Substitutions in an antibody Fv against a CBM20 domain-containing protein

The target, a CBM20 domain-containing protein from Opitutae: MKKTTKTTKSKALTPANKTKKAAAAPASKPRKTTPAVKKTTPAPVVTKITAQIDVGFGNTLYLRGEAPGLNWEHGVPMDCVADDQWTFTLPESVGPVIFKFLLNDEVWCAGDDFTLAPGSSGTFKPEF

The starting Fv: VH: QVQLVQSGAEVKKPGASVKVSCKASGYTFSTHMVNWVRQAPGQGLEWMGWILAAWGKTNYAQKVQGRVTMTADTSTSTAYMDLRSLRSDDTAVYYCARAEEDASSRWLDVWGQGTTVTVSS VL: DIVMTQTPLSLSVTPGQPASISCKSSQSLLSNNGDNQLYWYLQKPGQPPQLLIYKASNRASGVPDRFSGSGSGTDFTLKISRVEAEDVGIYYCMQDVNKRATFGQGTKVEIK

Folding the sequences together gives this model.
Amino acid sequence: MKKTTKTTKSKALTPANKTKKAAAAPASKPRKTTPAVKKTTPAPVVTKITAQIDVGFGNTLYLRGEAPGLNWEHGVPMDCVADDQWTFTLPESVGPVIFKFLLNDEVWCAGDDFTLAPGSSGTFKPEF
Amino acid sequence: QVQLVQSGAEVKKPGASVKVSCKASGYTFSTHMVNWVRQAPGQGLEWMGWILAAWGKTNYAQKVQGRVTMTADTSTSTAYMDLRSLRSDDTAVYYCARAEEDASSRWLDVWGQGTTVTVSS
Amino acid sequence: DIVMTQTPLSLSVTPGQPASISCKSSQSLLSNNGDNQLYWYLQKPGQPPQLLIYKASNRASGVPDRFSGSGSGTDFTLKISRVEAEDVGIYYCMQDVNKRATFGQGTKVEIK
């Protein structure tokens, strides 16, 4: 298994196109699969993007980027799981995940694009 | 047409406060940051900070941190800059400016007409 | 804060002749997607500033093509191919890295 050196959350995962490094981020809550059955099936490998930020009542955090389920023209809303915690789950990416956060799909976060290595998840603290 | 219209000139004494208004029209006020920039007589432009009305998020220049409060009222599409504990070196023309942006960049594409604030004893 | 240094601070130009203004930043303004966070403004006498150039080389709407911007990283140039009387004023470069703007000192352009 040619896993990279650093993947802290879930263990199982895979490779890249756009040669970018992951930025750090914490996880969120979405629940997946249930019981260990007699036949062991591998848990699906997913990429979870978590943002730690309170953007105020009535506002929604969005993602735009280059990854399965993302694009640069229209944002995808993240799931709010706590006042200051947002999550988005996508299938395990073969290539690097490149993205930015937006407020209400209108205002871009500061700084450079964020990245995740193929098969990794991360938690981020975007600034606006 | 996008337009920013500012409140009129002010004359203040040292130690007082001033509150400058900036009324926006021709665009959705909440979708852009409003920046404040000042210019002392014969001097260059000095960035003071911005506010994002949709969130109430602010960011202030270090030199005015602690003396400035920027607010916004989305129901009237108006941004405000309140500068306290005025000193003679706060004498300047104060501008508001809308930031346009893309993923990597923000620029001040529309400016208000300016508000002259004079601080003198 | 990022320091922006303009040269020259004053420029006296014969009408129809070119002008060139340099702006240097204390750190790179190049984002990881290849855009330079550098902007040029003109403040005509008695007017608020107006945008000329964004992202180092893009002319704002309505700006004549005699204005051009170039450069990358820390070194940037604004050129006016033929100065006209309406080009008189003070030119400022600005950066906005991390949404914290700073301006150069300004370059005053006059007609001689």

All structures and outcomes here come from computation, and none has been measured. Numbering is sequential along each chain. Binder residues are marked heavy or light, and the rest are the target's.

The site centres on a target strand carrying E106, V107 and W108, and the following loop through D113. Nearby lie K100 and the hydrophobic V55, L103 and F128. The starting Fv is the first running best.

Trial 1. Should I expect R to Q at heavy position 106, with K to G at light position 99, to boost binding?

Prediction: No, expect a decline. Heavy R106 hydrogen-bonds to the target backbone at W108 and C109. Light K99 also bonds to the W108 backbone and rests against A110 and F128. Losing these contacts may be the cost, but the variant cannot be placed reliably, and neither substitution is tested alone. The start stays.

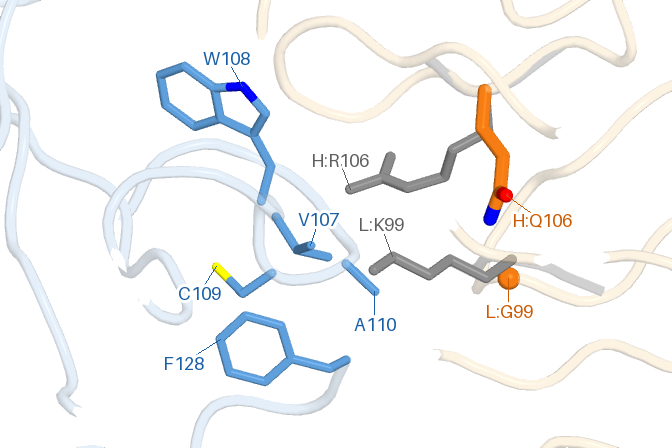
Light K to G at position 99 and heavy R to Q at position 106, overlaid on the earlier pose, with old side chains gray, new ones orange, and target W108, C109, A110 and F128 blue. Throughout, dashed lines are the polar contacts of just the one model drawn; the description keeps to bonds found in a majority of the models.

Trial 2. Does A to R at heavy position 103 give better predicted affinity than the running best has?

Prediction: Yes, far better. In CDR-H3, alanine touches target W108 and bonds through its backbone to K100. Arginine keeps both contacts, reaches W72 and forms a salt bridge with D113. A long, positive side chain plausibly suits these aromatic rings and their acidic neighbour. The gain comes although the pose shifts, heavy R106 loses both hydrogen bonds and light K99 leaves F128. This becomes the running best.

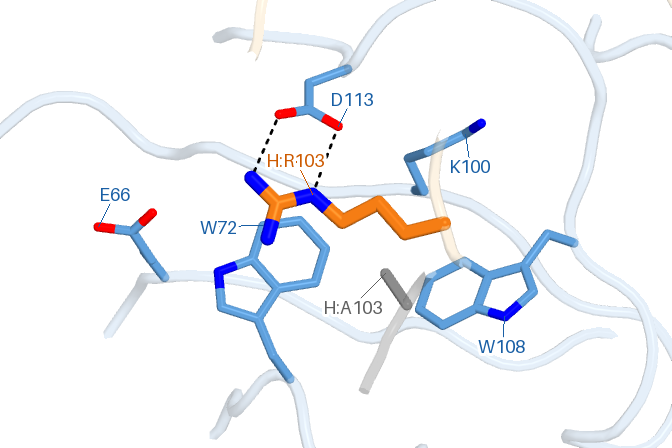
A to R at heavy position 103, with target W72, K100, W108 and D113.

Trial 3. Is W to I at heavy position 55, with K to N at light position 99, favourable or unfavourable for binding?

Prediction: Neither; it looks neutral. Heavy W55, in CDR-H2, contacts target V55, L103 and F128 and bonds to the V55 backbone, whereas isoleucine keeps only L103. Light N99 gives up the bond to W108. In the shifted pose, heavy R106 regains its W108 bond and heavy A54 loses one to N59. The lost contacts seem dispensable or offset. Neither substitution is kept.

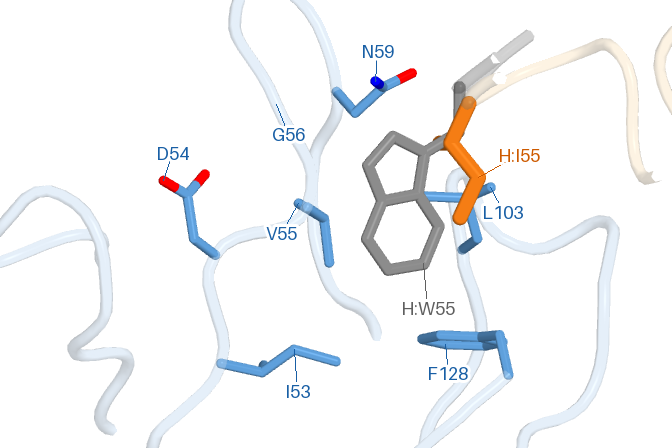
W to I at heavy position 55, with target V55, N59, L103 and F128.

Trial 4. Does L to K at heavy position 52, with N to S at light position 32, help, hurt or make no difference?

Prediction: It hurts greatly. Heavy L52, in CDR-H2, lies against target L103 and V107, while light N32, in CDR-L1, hydrogen-bonds with D112 and D113. No dependable pose emerges for the variant. A charge on a hydrophobic patch could be responsible, as could serine's shorter reach. Both are dropped.

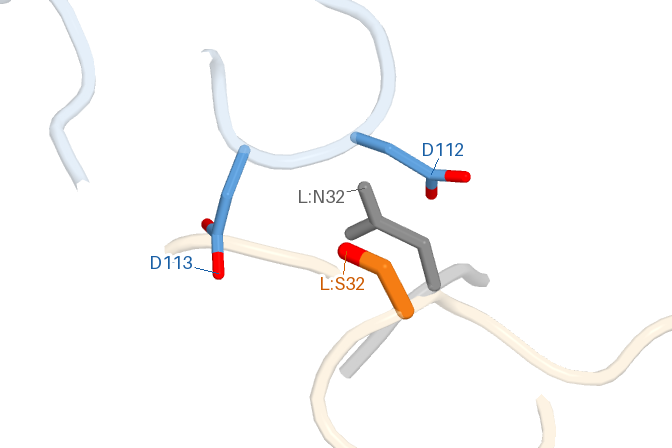
N to S at light position 32, with target D112 and D113.

Trial 5. What affinity change is expected from W to F at heavy position 55 with R to H at heavy position 103?

Prediction: A large decrease. The variant's placement is uncertain. Phenylalanine cannot make tryptophan's bond to target V55, though trial 3 tolerates that loss. Suspicion therefore leans toward histidine, which is short and mostly uncharged, an unlikely partner for D113. The running best stands.

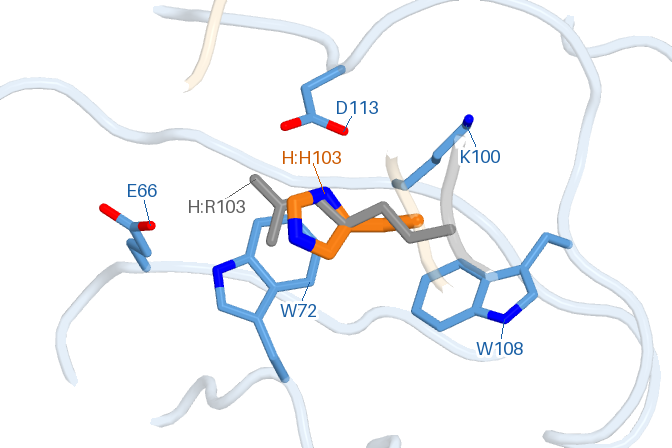
R to H at heavy position 103, with target W72, W108 and D113.

Trial 6. Should I expect L to M at heavy position 52, with K to W at light position 99, to boost binding?

Prediction: No, expect no real change. Methionine keeps leucine's contacts and adds target F128. Tryptophan, in CDR-L3, keeps lysine's and adds C109 and F128. Elsewhere, heavy R106 gains a bond to W108 and heavy A54 loses its bond to N59. The contacts do not explain why this fuller interface brings no gain. The pair is set aside.

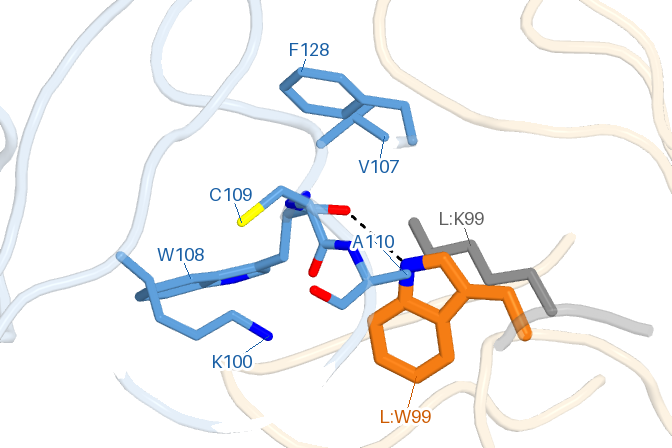
K to W at light position 99, with target W108, C109, A110 and F128.

Trial 7. Does A to L at heavy position 54, with W to I at heavy position 55, give better predicted affinity than the running best has?

Prediction: Yes, better affinity. Both CDR-H2 side chains now meet target L103, and their positions' hydrogen bonds to N59 and V55 disappear. Heavy W50 leaves F128, while heavy K57 bonds to that residue's backbone. Two aliphatic groups may fit around L103 better than one tiny and one bulky group. Trial 3 hints that leucine matters, without isolating it. Both substitutions are carried forward.

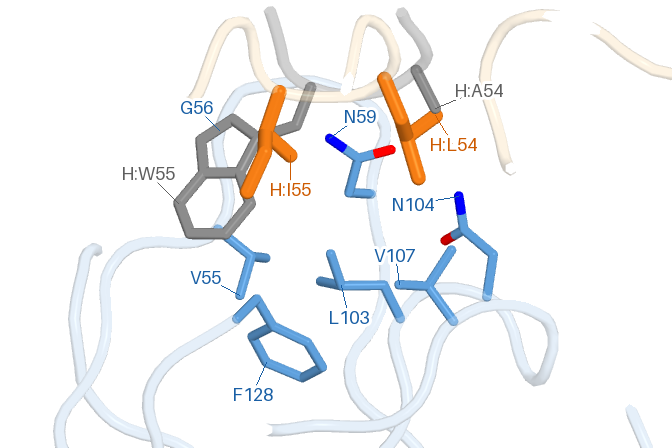
A to L at heavy position 54 and W to I at heavy position 55, with target V55, N59, L103 and F128.

Trial 8. Is M to H at heavy position 33 favourable or unfavourable for binding?

Prediction: Neither; it looks neutral. This CDR-H1 methionine has no consistent contact with the target, and histidine only grazes V107 and F128. Some contacts change elsewhere, but the position appears peripheral. Methionine stays.

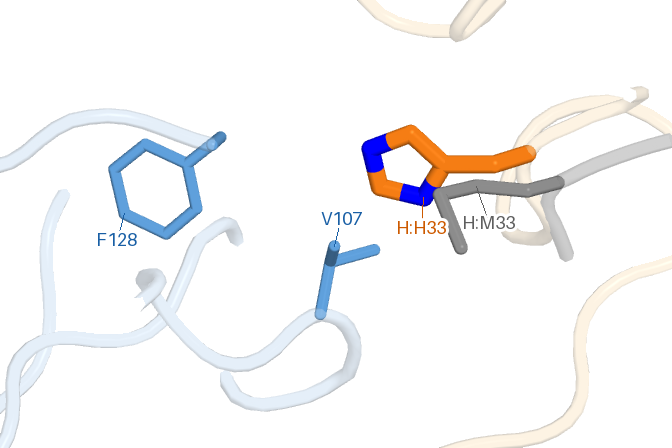
M to H at heavy position 33, with target V107 and F128.

Trial 9. Does I to Y at heavy position 55, with R to M at heavy position 103, help, hurt or make no difference?

Prediction: It hurts greatly. Methionine is long but lacks the charge that pairs arginine with target D113, and tyrosine may fit poorly where isoleucine meets L103. With no trustworthy pose and two substitutions at once, both explanations are tentative. Neither substitution is kept.

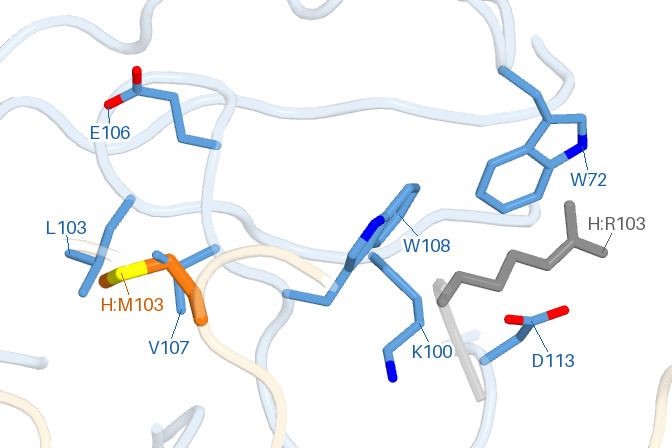
R to M at heavy position 103, overlaid on the earlier pose, with target W72, K100, W108 and D113.

Trial 10. What affinity change is expected from T to I at heavy position 31 with E to S at heavy position 101?

Prediction: An increase. In CDR-H1, isoleucine touches target E106 and V107 just as threonine does, perhaps offering V107 a more hydrophobic partner. In CDR-H3, serine gives up glutamate's bond to the W108 backbone and scarcely reaches that residue. Meanwhile heavy W50 returns to F128, heavy R106 meets A110, and light K99 forms a salt bridge with E127, although two other hydrogen bonds go. The credit cannot be divided, and both substitutions join the running best.

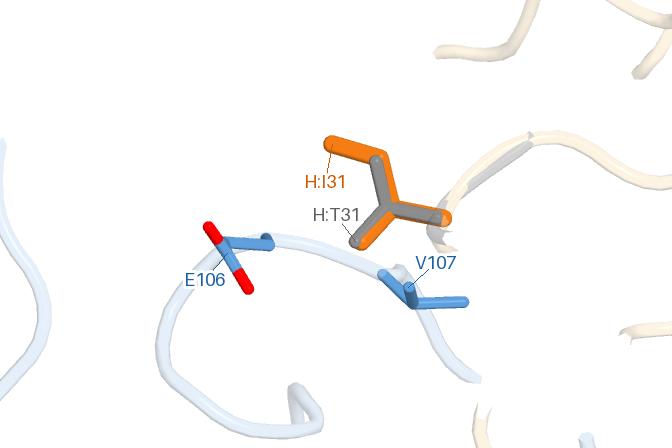
T to I at heavy position 31, with target E106 and V107.

Trial 11. Should I expect R to D at heavy position 103 to boost binding?

Prediction: No, expect a steep decline. Aspartate loses target W72 and puts a negative charge beside D113, probably turning attraction into repulsion. The pose shifts, and new bonds with K6 and G111 evidently fail to compensate. Arginine stays.

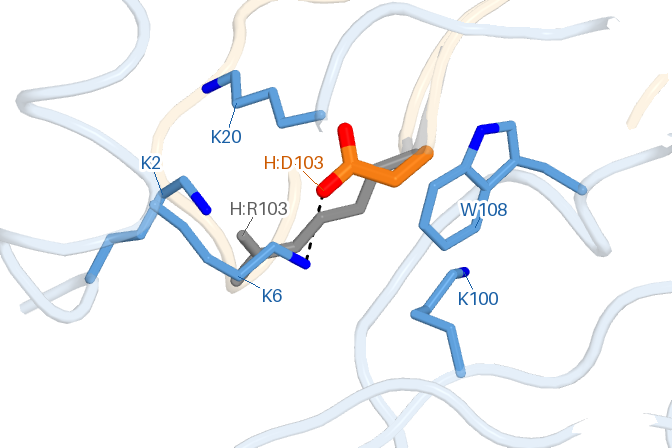
R to D at heavy position 103, the old binder overlaid on the new pose, with target K6, K100 and W108.

Trial 12. Does I to V at heavy position 31, with S to K at light position 31, give better predicted affinity than the running best has?

Prediction: No, about equal affinity. Valine preserves the contacts with target E106 and V107. In CDR-L1, serine merely brushes D112, whereas lysine forms a salt bridge with it and touches G111. Any benefit may be cancelled as heavy W50 leaves F128 and heavy R106 loses its W108 bond. The running best is unchanged.

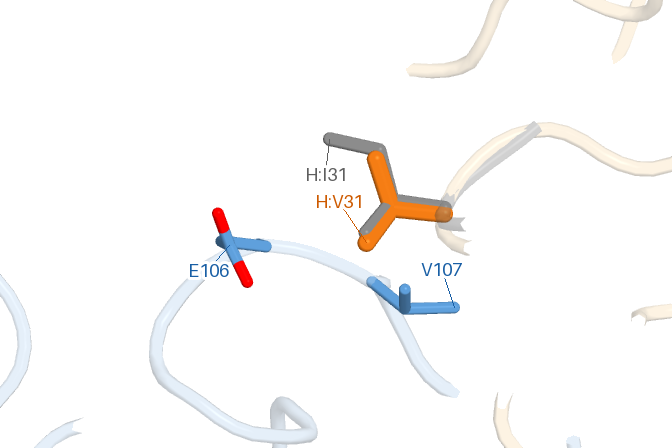
I to V at heavy position 31, with target E106 and V107.

Trial 13. Is S to K at heavy position 101 favourable or unfavourable for binding?

Prediction: Unfavourable. Lysine replaces a faint contact with target W108 by a hydrogen bond to the E106 backbone, so the contacts do not explain the decline. Extra positive charge in a loop already holding heavy R103 and R106 is one possible cost. Serine is retained.

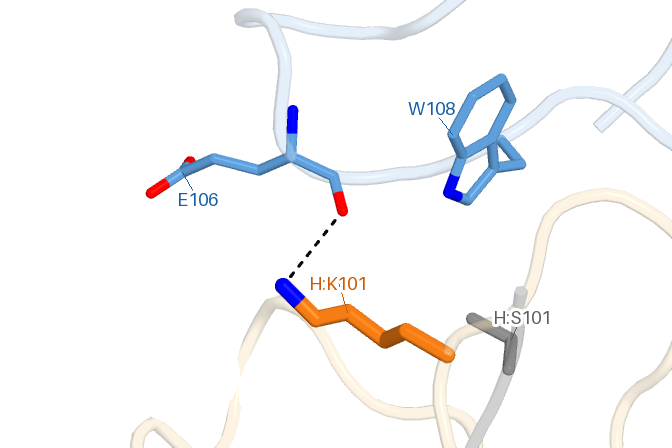
S to K at heavy position 101, with target E106 and W108.

Trial 14. Does R to I at heavy position 103 help, hurt or make no difference?

Prediction: It hurts greatly. The variant has no reliable pose, but a shorter, uncharged side chain presumably cannot span target W72 and W108, and it offers D113 no salt bridge. Arginine is retained.

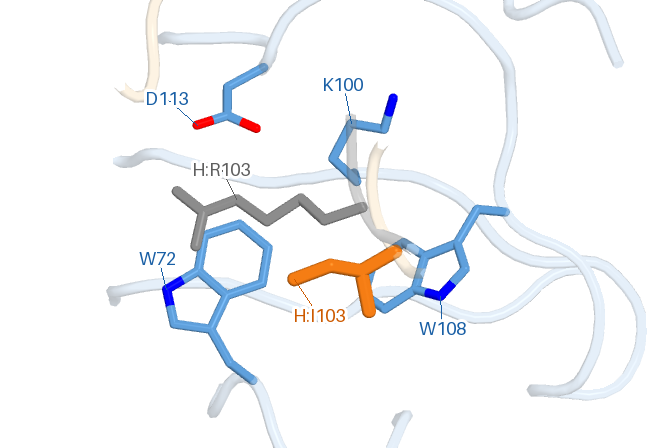
R to I at heavy position 103, overlaid on the earlier pose, with target W72, K100, W108 and D113.

The overall best is the design from trial 10, carrying heavy I31, L54, I55, S101 and R103 with an unchanged light chain. It is predicted to bind far better than the start, and its interface is modelled with confidence.

Its sequence: VH: QVQLVQSGAEVKKPGASVKVSCKASGYTFSIHMVNWVRQAPGQGLEWMGWILALIGKTNYAQKVQGRVTMTADTSTSTAYMDLRSLRSDDTAVYYCARAESDRSSRWLDVWGQGTTVTVSS VL: DIVMTQTPLSLSVTPGQPASISCKSSQSLLSNNGDNQLYWYLQKPGQPPQLLIYKASNRASGVPDRFSGSGSGTDFTLKISRVEAEDVGIYYCMQDVNKRATFGQGTKVEIK

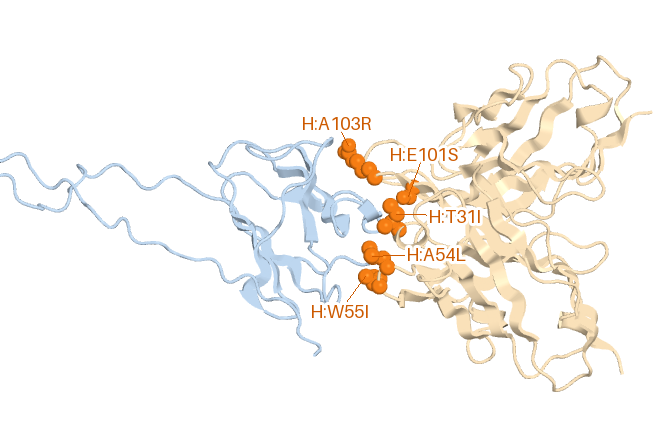
The whole final complex, target pale blue and binder pale orange, with side chains that differ from the start as orange spheres.

Above all, the predictions favour arginine at heavy position 103, lying against target W72 and W108 and pairing with D113. They also favour aliphatic side chains at heavy positions 31, 52, 54 and 55 over V107 and L103, and a small serine at heavy position 101, though this evidence comes mostly from paired substitutions. Heavy R106, light N32 and light K99 supply hydrogen bonds to the target backbone, with light position 99 tolerating some variety, and heavy W50 and K57 cover F128.

The predictions disfavour replacing heavy R103 or placing lysine at heavy position 101. Less certainly, they argue against a charge at heavy position 52 and against shortening the side chains at heavy position 106 and light position 32. Extra contacts alone do not ensure better predicted binding.